Interviewer: The target is a DUF192 domain-containing protein from a Candidatus Woesearchaeota archaeon, or possibly one domain of it: MAMKNITRKSKLAECAVMCTSPLQKARGLIFRRRIKDEAYLFIFEKEAYVPLHMLFVFFPIDVLYLDGRKKVVEMKECFAPFAFYQPQKKARYVIELPAGTVKISRTRIGDAISF

The starting binder is a nanobody, numbered sequentially along its chain: QVQLVESGGGLVQAGGSLRLSCAASERTFSDYAMGWFRQAPGKEREFVAAINSNGDRTDYADSVKGRFTISRDNNKNTISLQMNSLKPEDTAVYYCAAAREGYGNLVYEGDVHWGQGTQVTVSS

Where do they meet?

Designer: On a largely hydrophobic target surface, mostly the loops around Ile30 and Phe31 and from Pro51 to Phe58, plus strand residues such as Phe42 and Glu96. The nanobody uses all three CDR loops and some framework. Every structure and change in binding here comes from prediction, and none has been measured.

Interviewer: We compare each mutant with the parent sequence, the best design so far. Is p.Gly35Thr, in CDR1, tighter or looser?

Designer: Much looser, by prediction. Gly35 only grazes target Phe56, and the mutant has no reliable pose. There may be no room for a branched side chain.

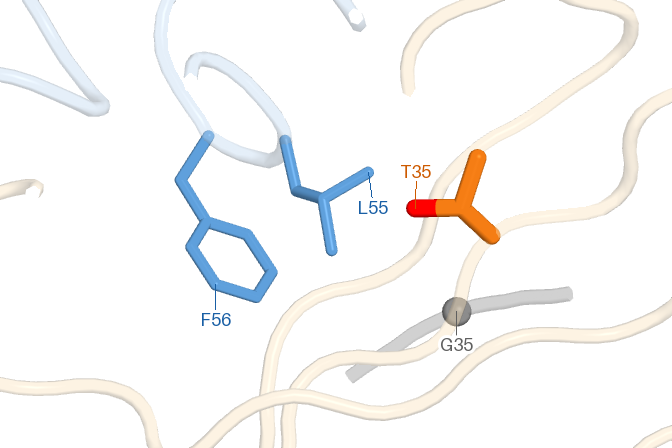
The p.Gly35Thr site with target Leu55 and Phe56; close-ups show old side chains in gray, new ones in orange and target residues in blue. Only one of the repeated predictions is pictured each time, with dashes for its possible hydrogen bonds; a bond that most other predictions lack is treated as absent in the text.

Interviewer: Is p.Tyr103Phe, in CDR3, an upgrade?

Designer: No, a predicted sideways move. Phenylalanine keeps tyrosine's backbone hydrogen bonds with target Leu29 and Ile30 and adds packing against Lys25. The hydroxyl seems dispensable.

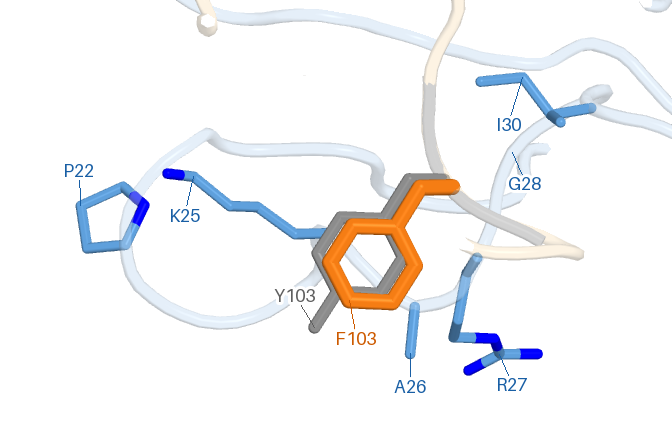
p.Tyr103Phe with target Lys25, Ala26 and Ile30.

Interviewer: Is p.Ala33Val/p.Gly35Asn, both in CDR1, a poorer binder?

Designer: Yes, it's predicted to be far poorer. Ala33 rests on target Phe31 and Gly35 skims Phe56, but the mutant doesn't dock convincingly. Again position 35 has grown, though this pair can't isolate the cause.

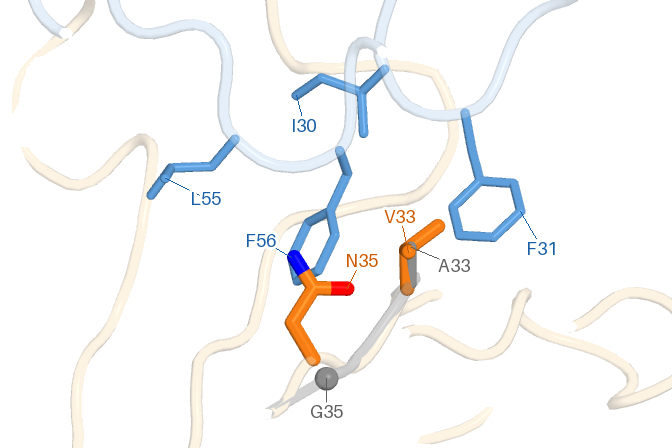
p.Ala33Val/p.Gly35Asn laid onto the parent's pose, with target Phe31 and Phe56.

Interviewer: Does p.Tyr103Leu/p.Asn105Tyr, in CDR3, tighten or loosen binding?

Designer: It loosens predicted binding greatly, leaving no trustworthy pose. In the parent sequence, Tyr103 pairs with the target backbone, while Asn105 hydrogen-bonds to target Glu96 and the His53 backbone. A bulky ring may not fit that polar site, but either substitution could contribute.

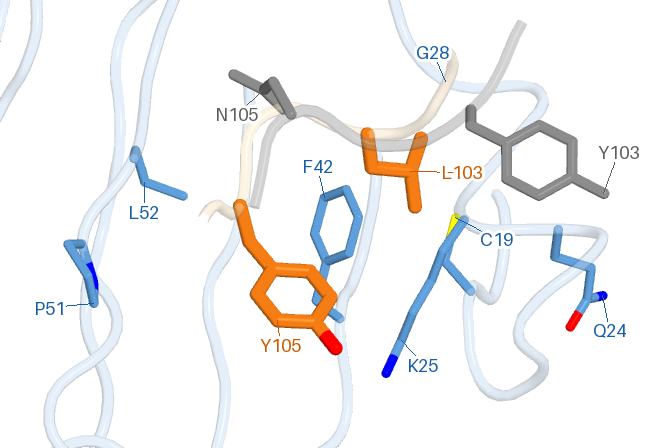
p.Tyr103Leu/p.Asn105Tyr with target Lys25, Phe42 and Leu52.

Interviewer: Would p.Asn105Ala be an upgrade?

Designer: No, a large computed downgrade. Alanine retains the backbone pairing with target His53 but loses the side-chain bonds to His53 and Glu96, and the packing on His53. Binder Tyr103 also lets go of target Leu29, suggesting that the asparagine steadies the loop.

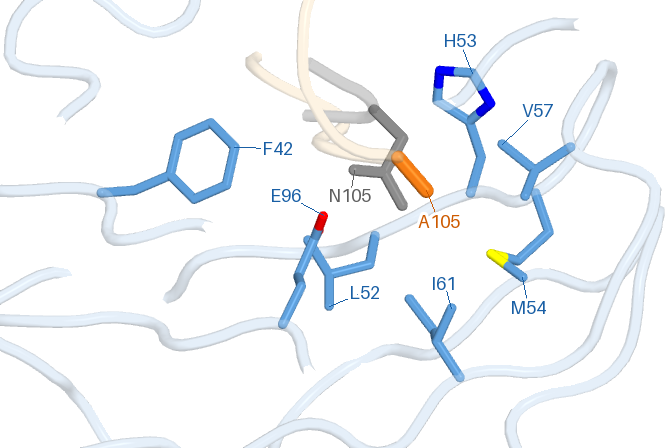
p.Asn105Ala with target His53 and Glu96.

Interviewer: Is p.Asn52Tyr/p.Arg100Leu, in CDR2 and CDR3, a poorer binder?

Designer: Yes, far poorer in the model. Asn52 lies against target Phe31, and Arg100 hardly reaches Ile30. With no dependable pose for the mutant, the contacts can't say which substitution is responsible.

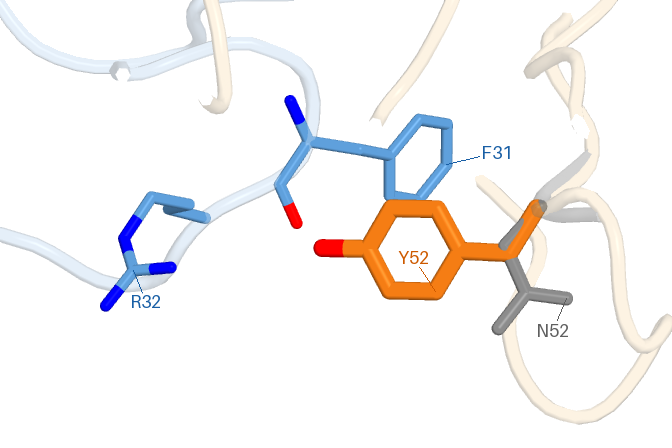
p.Asn52Tyr laid onto the parent's pose, with target Phe31 and Arg32.

Interviewer: And p.Ala33Val/p.Asp59Met, in CDR1 and CDR2: tighter or looser?

Designer: Predicted tighter, so this becomes the parent sequence. Valine extends alanine's contact with target Phe31 to Phe56. Methionine keeps aspartate's contact with target Phe58 and adds Phe31, although binder Ala50 and Glu101 lose touch with that ring. Nonpolar side chains plausibly suit this aromatic cluster, but I can't divide the credit. Valine's presence here also points to Asn35 as the earlier problem.

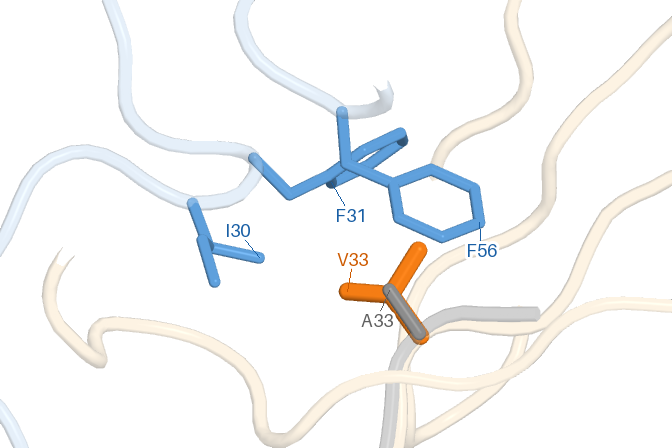
p.Ala33Val with target Ile30, Phe31 and Phe56.

Interviewer: Is p.Tyr103Asp an upgrade on that?

Designer: No, it's a predicted downgrade. Aspartate forms a salt bridge with target Lys25, but the backbone bonds to Leu29 and Ile30 disappear. The charge pair apparently doesn't repay that loss.

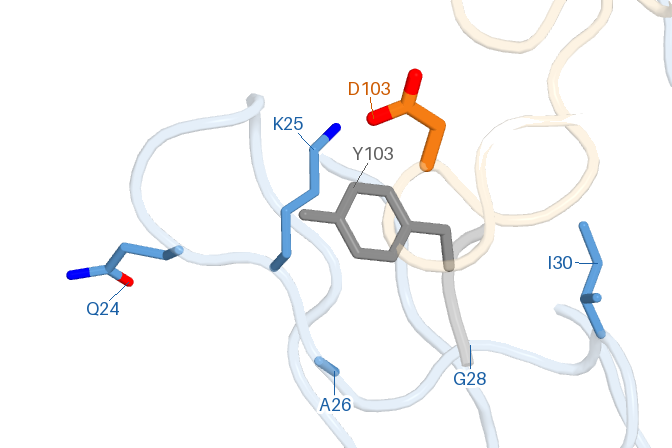
p.Tyr103Asp with target Lys25 and Ile30.

Interviewer: Does p.Gly102Leu/p.Tyr103Phe, in CDR3, bind more poorly?

Designer: Yes, the model has it poorer. Gly102's backbone bonds with target Gly28 and Ile30 give way to glancing contact near Pro22, and Phe103 has no steady partner. Phenylalanine alone was tolerated earlier, so I suspect the loop needs glycine's small size or flexibility.

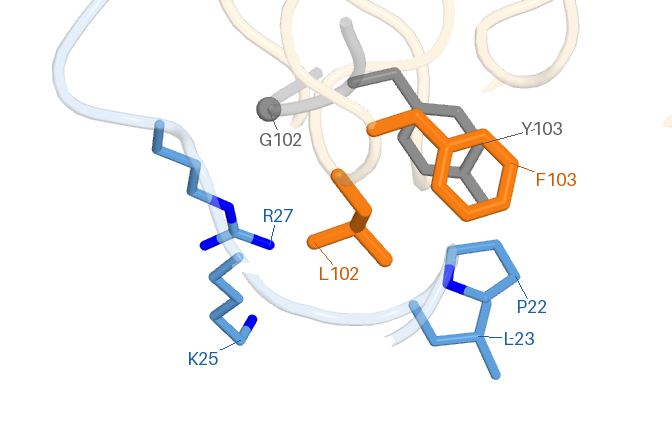
p.Gly102Leu/p.Tyr103Phe with target Pro22 and Lys25, the old binder laid onto the new pose.

Interviewer: Is p.Asn105Gly tighter or looser?

Designer: Much looser, as computed. Like alanine, glycine preserves only the backbone pairing with target His53. The side-chain bonds to His53 and Glu96 go again, strengthening the case that the amide matters.

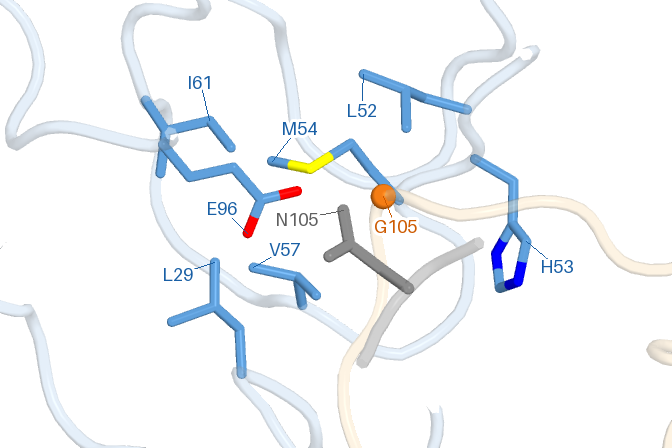
p.Asn105Gly with target His53 and Glu96.

Interviewer: Is p.Ala97Ile/p.Tyr103Asn, both in CDR3, an upgrade?

Designer: No, predicted binding is about level, so neither is kept. Isoleucine touches target Phe56 as alanine did. Asn103 rests against target Ala26 and keeps the backbone bonds to Leu29 and Ile30. Those may matter more than the ring, although the substitutions could offset each other.

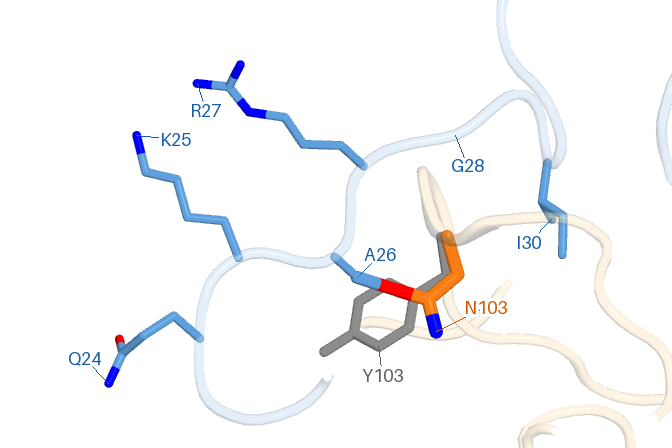
p.Tyr103Asn with target Ala26 and Ile30.

Interviewer: Is p.Gly104Asn, also in CDR3, a poorer binder?

Designer: No, it's predicted to be better, and it becomes the parent sequence. Glycine only brushes target Phe42 and the stretch from Arg27 to Ile30. Asparagine settles against Phe42, and binder Leu106 gains contact with target Leu52. No new hydrogen bond to the target appears, so closer packing is the likely explanation.

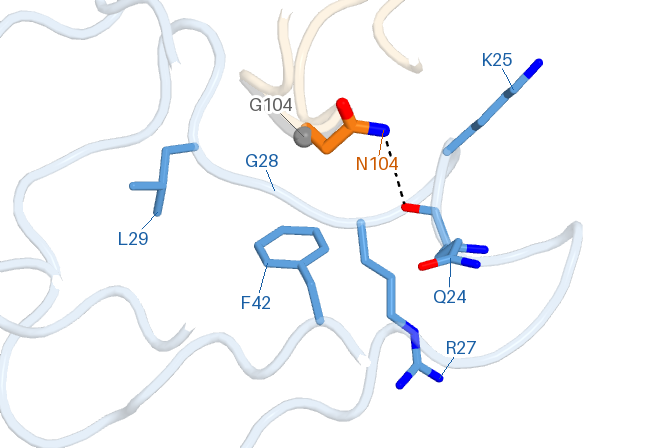
p.Gly104Asn with target Gly28, Leu29 and Phe42.

Interviewer: Does p.Val33Ile make binding tighter or looser?

Designer: Looser, in the prediction. Isoleucine touches target Phe31 and Phe56 just as valine does, so the contacts don't explain it. Perhaps valine already fills the space.

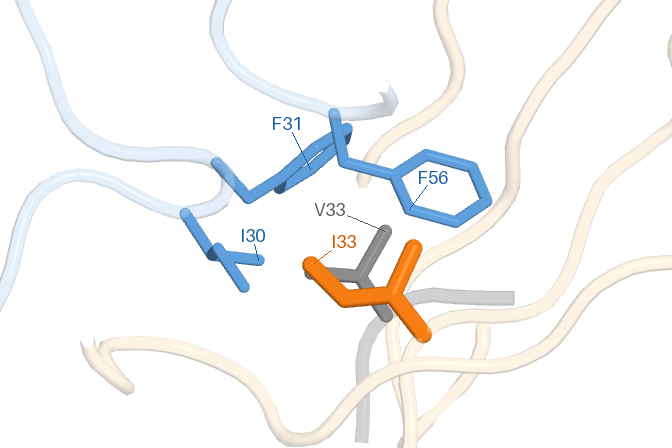
p.Val33Ile with target Phe31 and Phe56.

Interviewer: Is p.Val33Tyr/p.Gly102Glu an upgrade?

Designer: No, a steep modelled downgrade. Tyrosine adds target Ile30 to valine's partners, but glutamate loses glycine's backbone bonds with Gly28 and Ile30 and only skims Pro22 to Gln24. Binder Ala97 also leaves target Phe56. Crowding at 33 and a displaced loop could both contribute.

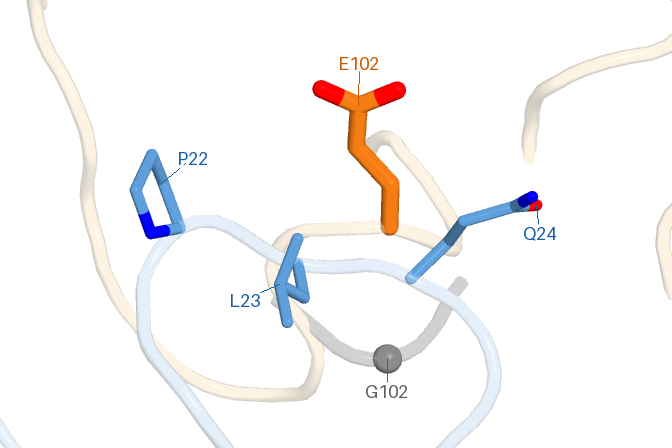
p.Gly102Glu with target Pro22, Leu23 and Gln24, the old binder laid onto the new pose.

Interviewer: Is p.Leu106Ser, in CDR3, a poorer binder?

Designer: Yes, it's expected to be much poorer. Leucine packs against target Phe42 and Leu52. Serine trades that for a backbone bond with Pro51, and binder Tyr103 loses its bond to target Leu29. A small polar side chain probably leaves this hydrophobic patch uncovered.

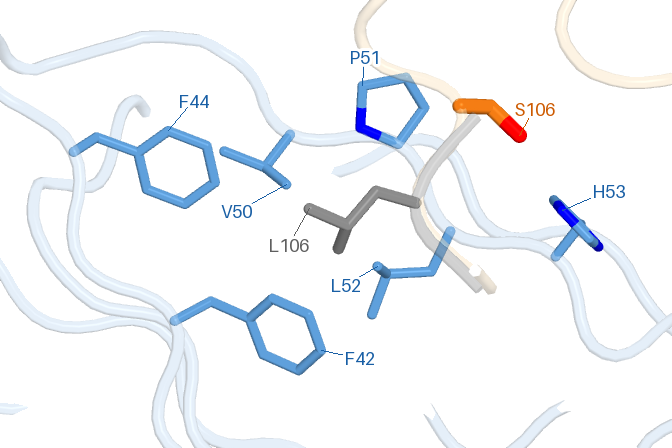
p.Leu106Ser with target Phe42, Pro51 and Leu52.

Interviewer: Next door, is p.Val107Ile tighter or looser?

Designer: Neither; predicted affinity roughly matches the parent sequence, which stays. Both residues pair with the backbone of target Pro51 and pack against it, Leu52, His53 and Phe84. The extra carbon finds no new partner.

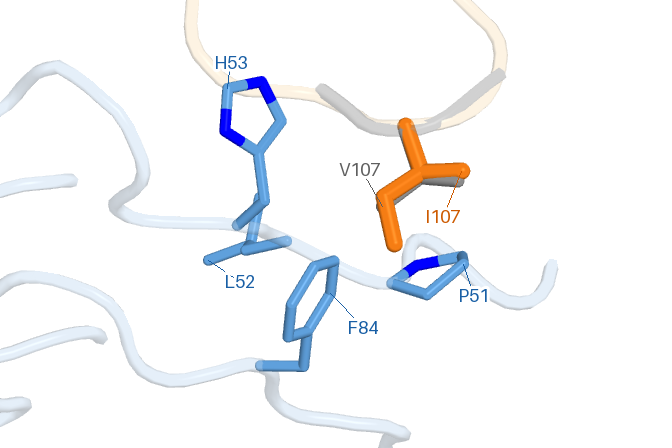
p.Val107Ile with target Pro51, Leu52, His53 and Phe84.

Interviewer: Is p.Leu106Lys/p.Tyr108Trp, in CDR3, an upgrade?

Designer: No, a computed downgrade despite broader contact. Lysine keeps leucine's partners and adds target Val50, while tryptophan spreads from tyrosine's spot on Pro51 to Phe44, Tyr49 and Val50. Placing a charge among hydrophobic residues may be the cost, but neither substitution is tested alone.

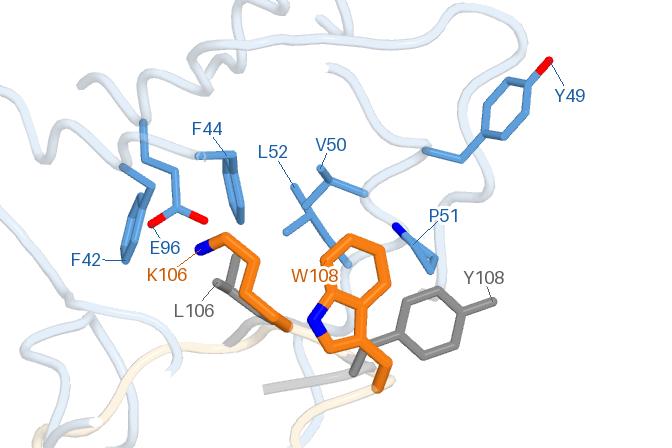
p.Leu106Lys/p.Tyr108Trp with target Phe42, Phe44, Tyr49 and Pro51.

Interviewer: Which design comes out best overall?

Designer: The one carrying p.Ala33Val/p.Asp59Met/p.Gly104Asn. It's predicted to bind far better than the start, with moderate confidence in the modelled interface.

Its sequence is: QVQLVESGGGLVQAGGSLRLSCAASERTFSDYVMGWFRQAPGKEREFVAAINSNGDRTMYADSVKGRFTISRDNNKNTISLQMNSLKPEDTAVYYCAAAREGYNNLVYEGDVHWGQGTQVTVSS

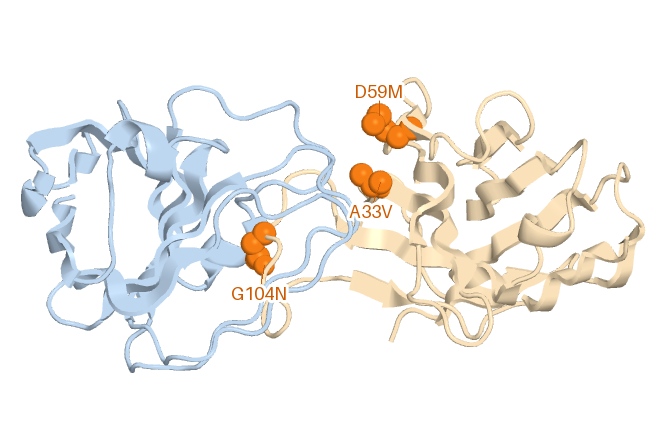
The final complex, target in pale blue and binder in pale orange, with side chains changed from the start as orange spheres.

Interviewer: So what does this target want from a binder?

Designer: The predictions favor nonpolar cover for target Phe31, Phe56 and Phe58, here from binder Val33 and Met59, with framework Phe37, Phe47 and Trp114 covering the Leu55 to Phe58 stretch. They also favor a CDR3 that pairs with the target's backbone through Gly102, position 103, Asn105 and position 107. Keep Asn105 for its side-chain bonds to target His53 and Glu96, and Asn104 and Leu106 against target Phe42. Position 103 accepts tyrosine or phenylalanine, and perhaps asparagine, while 107 accepts valine or isoleucine.

They argue against replacing binder Gly35 or Gly102, going larger than valine at 33, and putting a polar or charged residue at 106. Above all, they discourage trading the backbone pairing along target Gly28 to Ile30 for a new side-chain contact.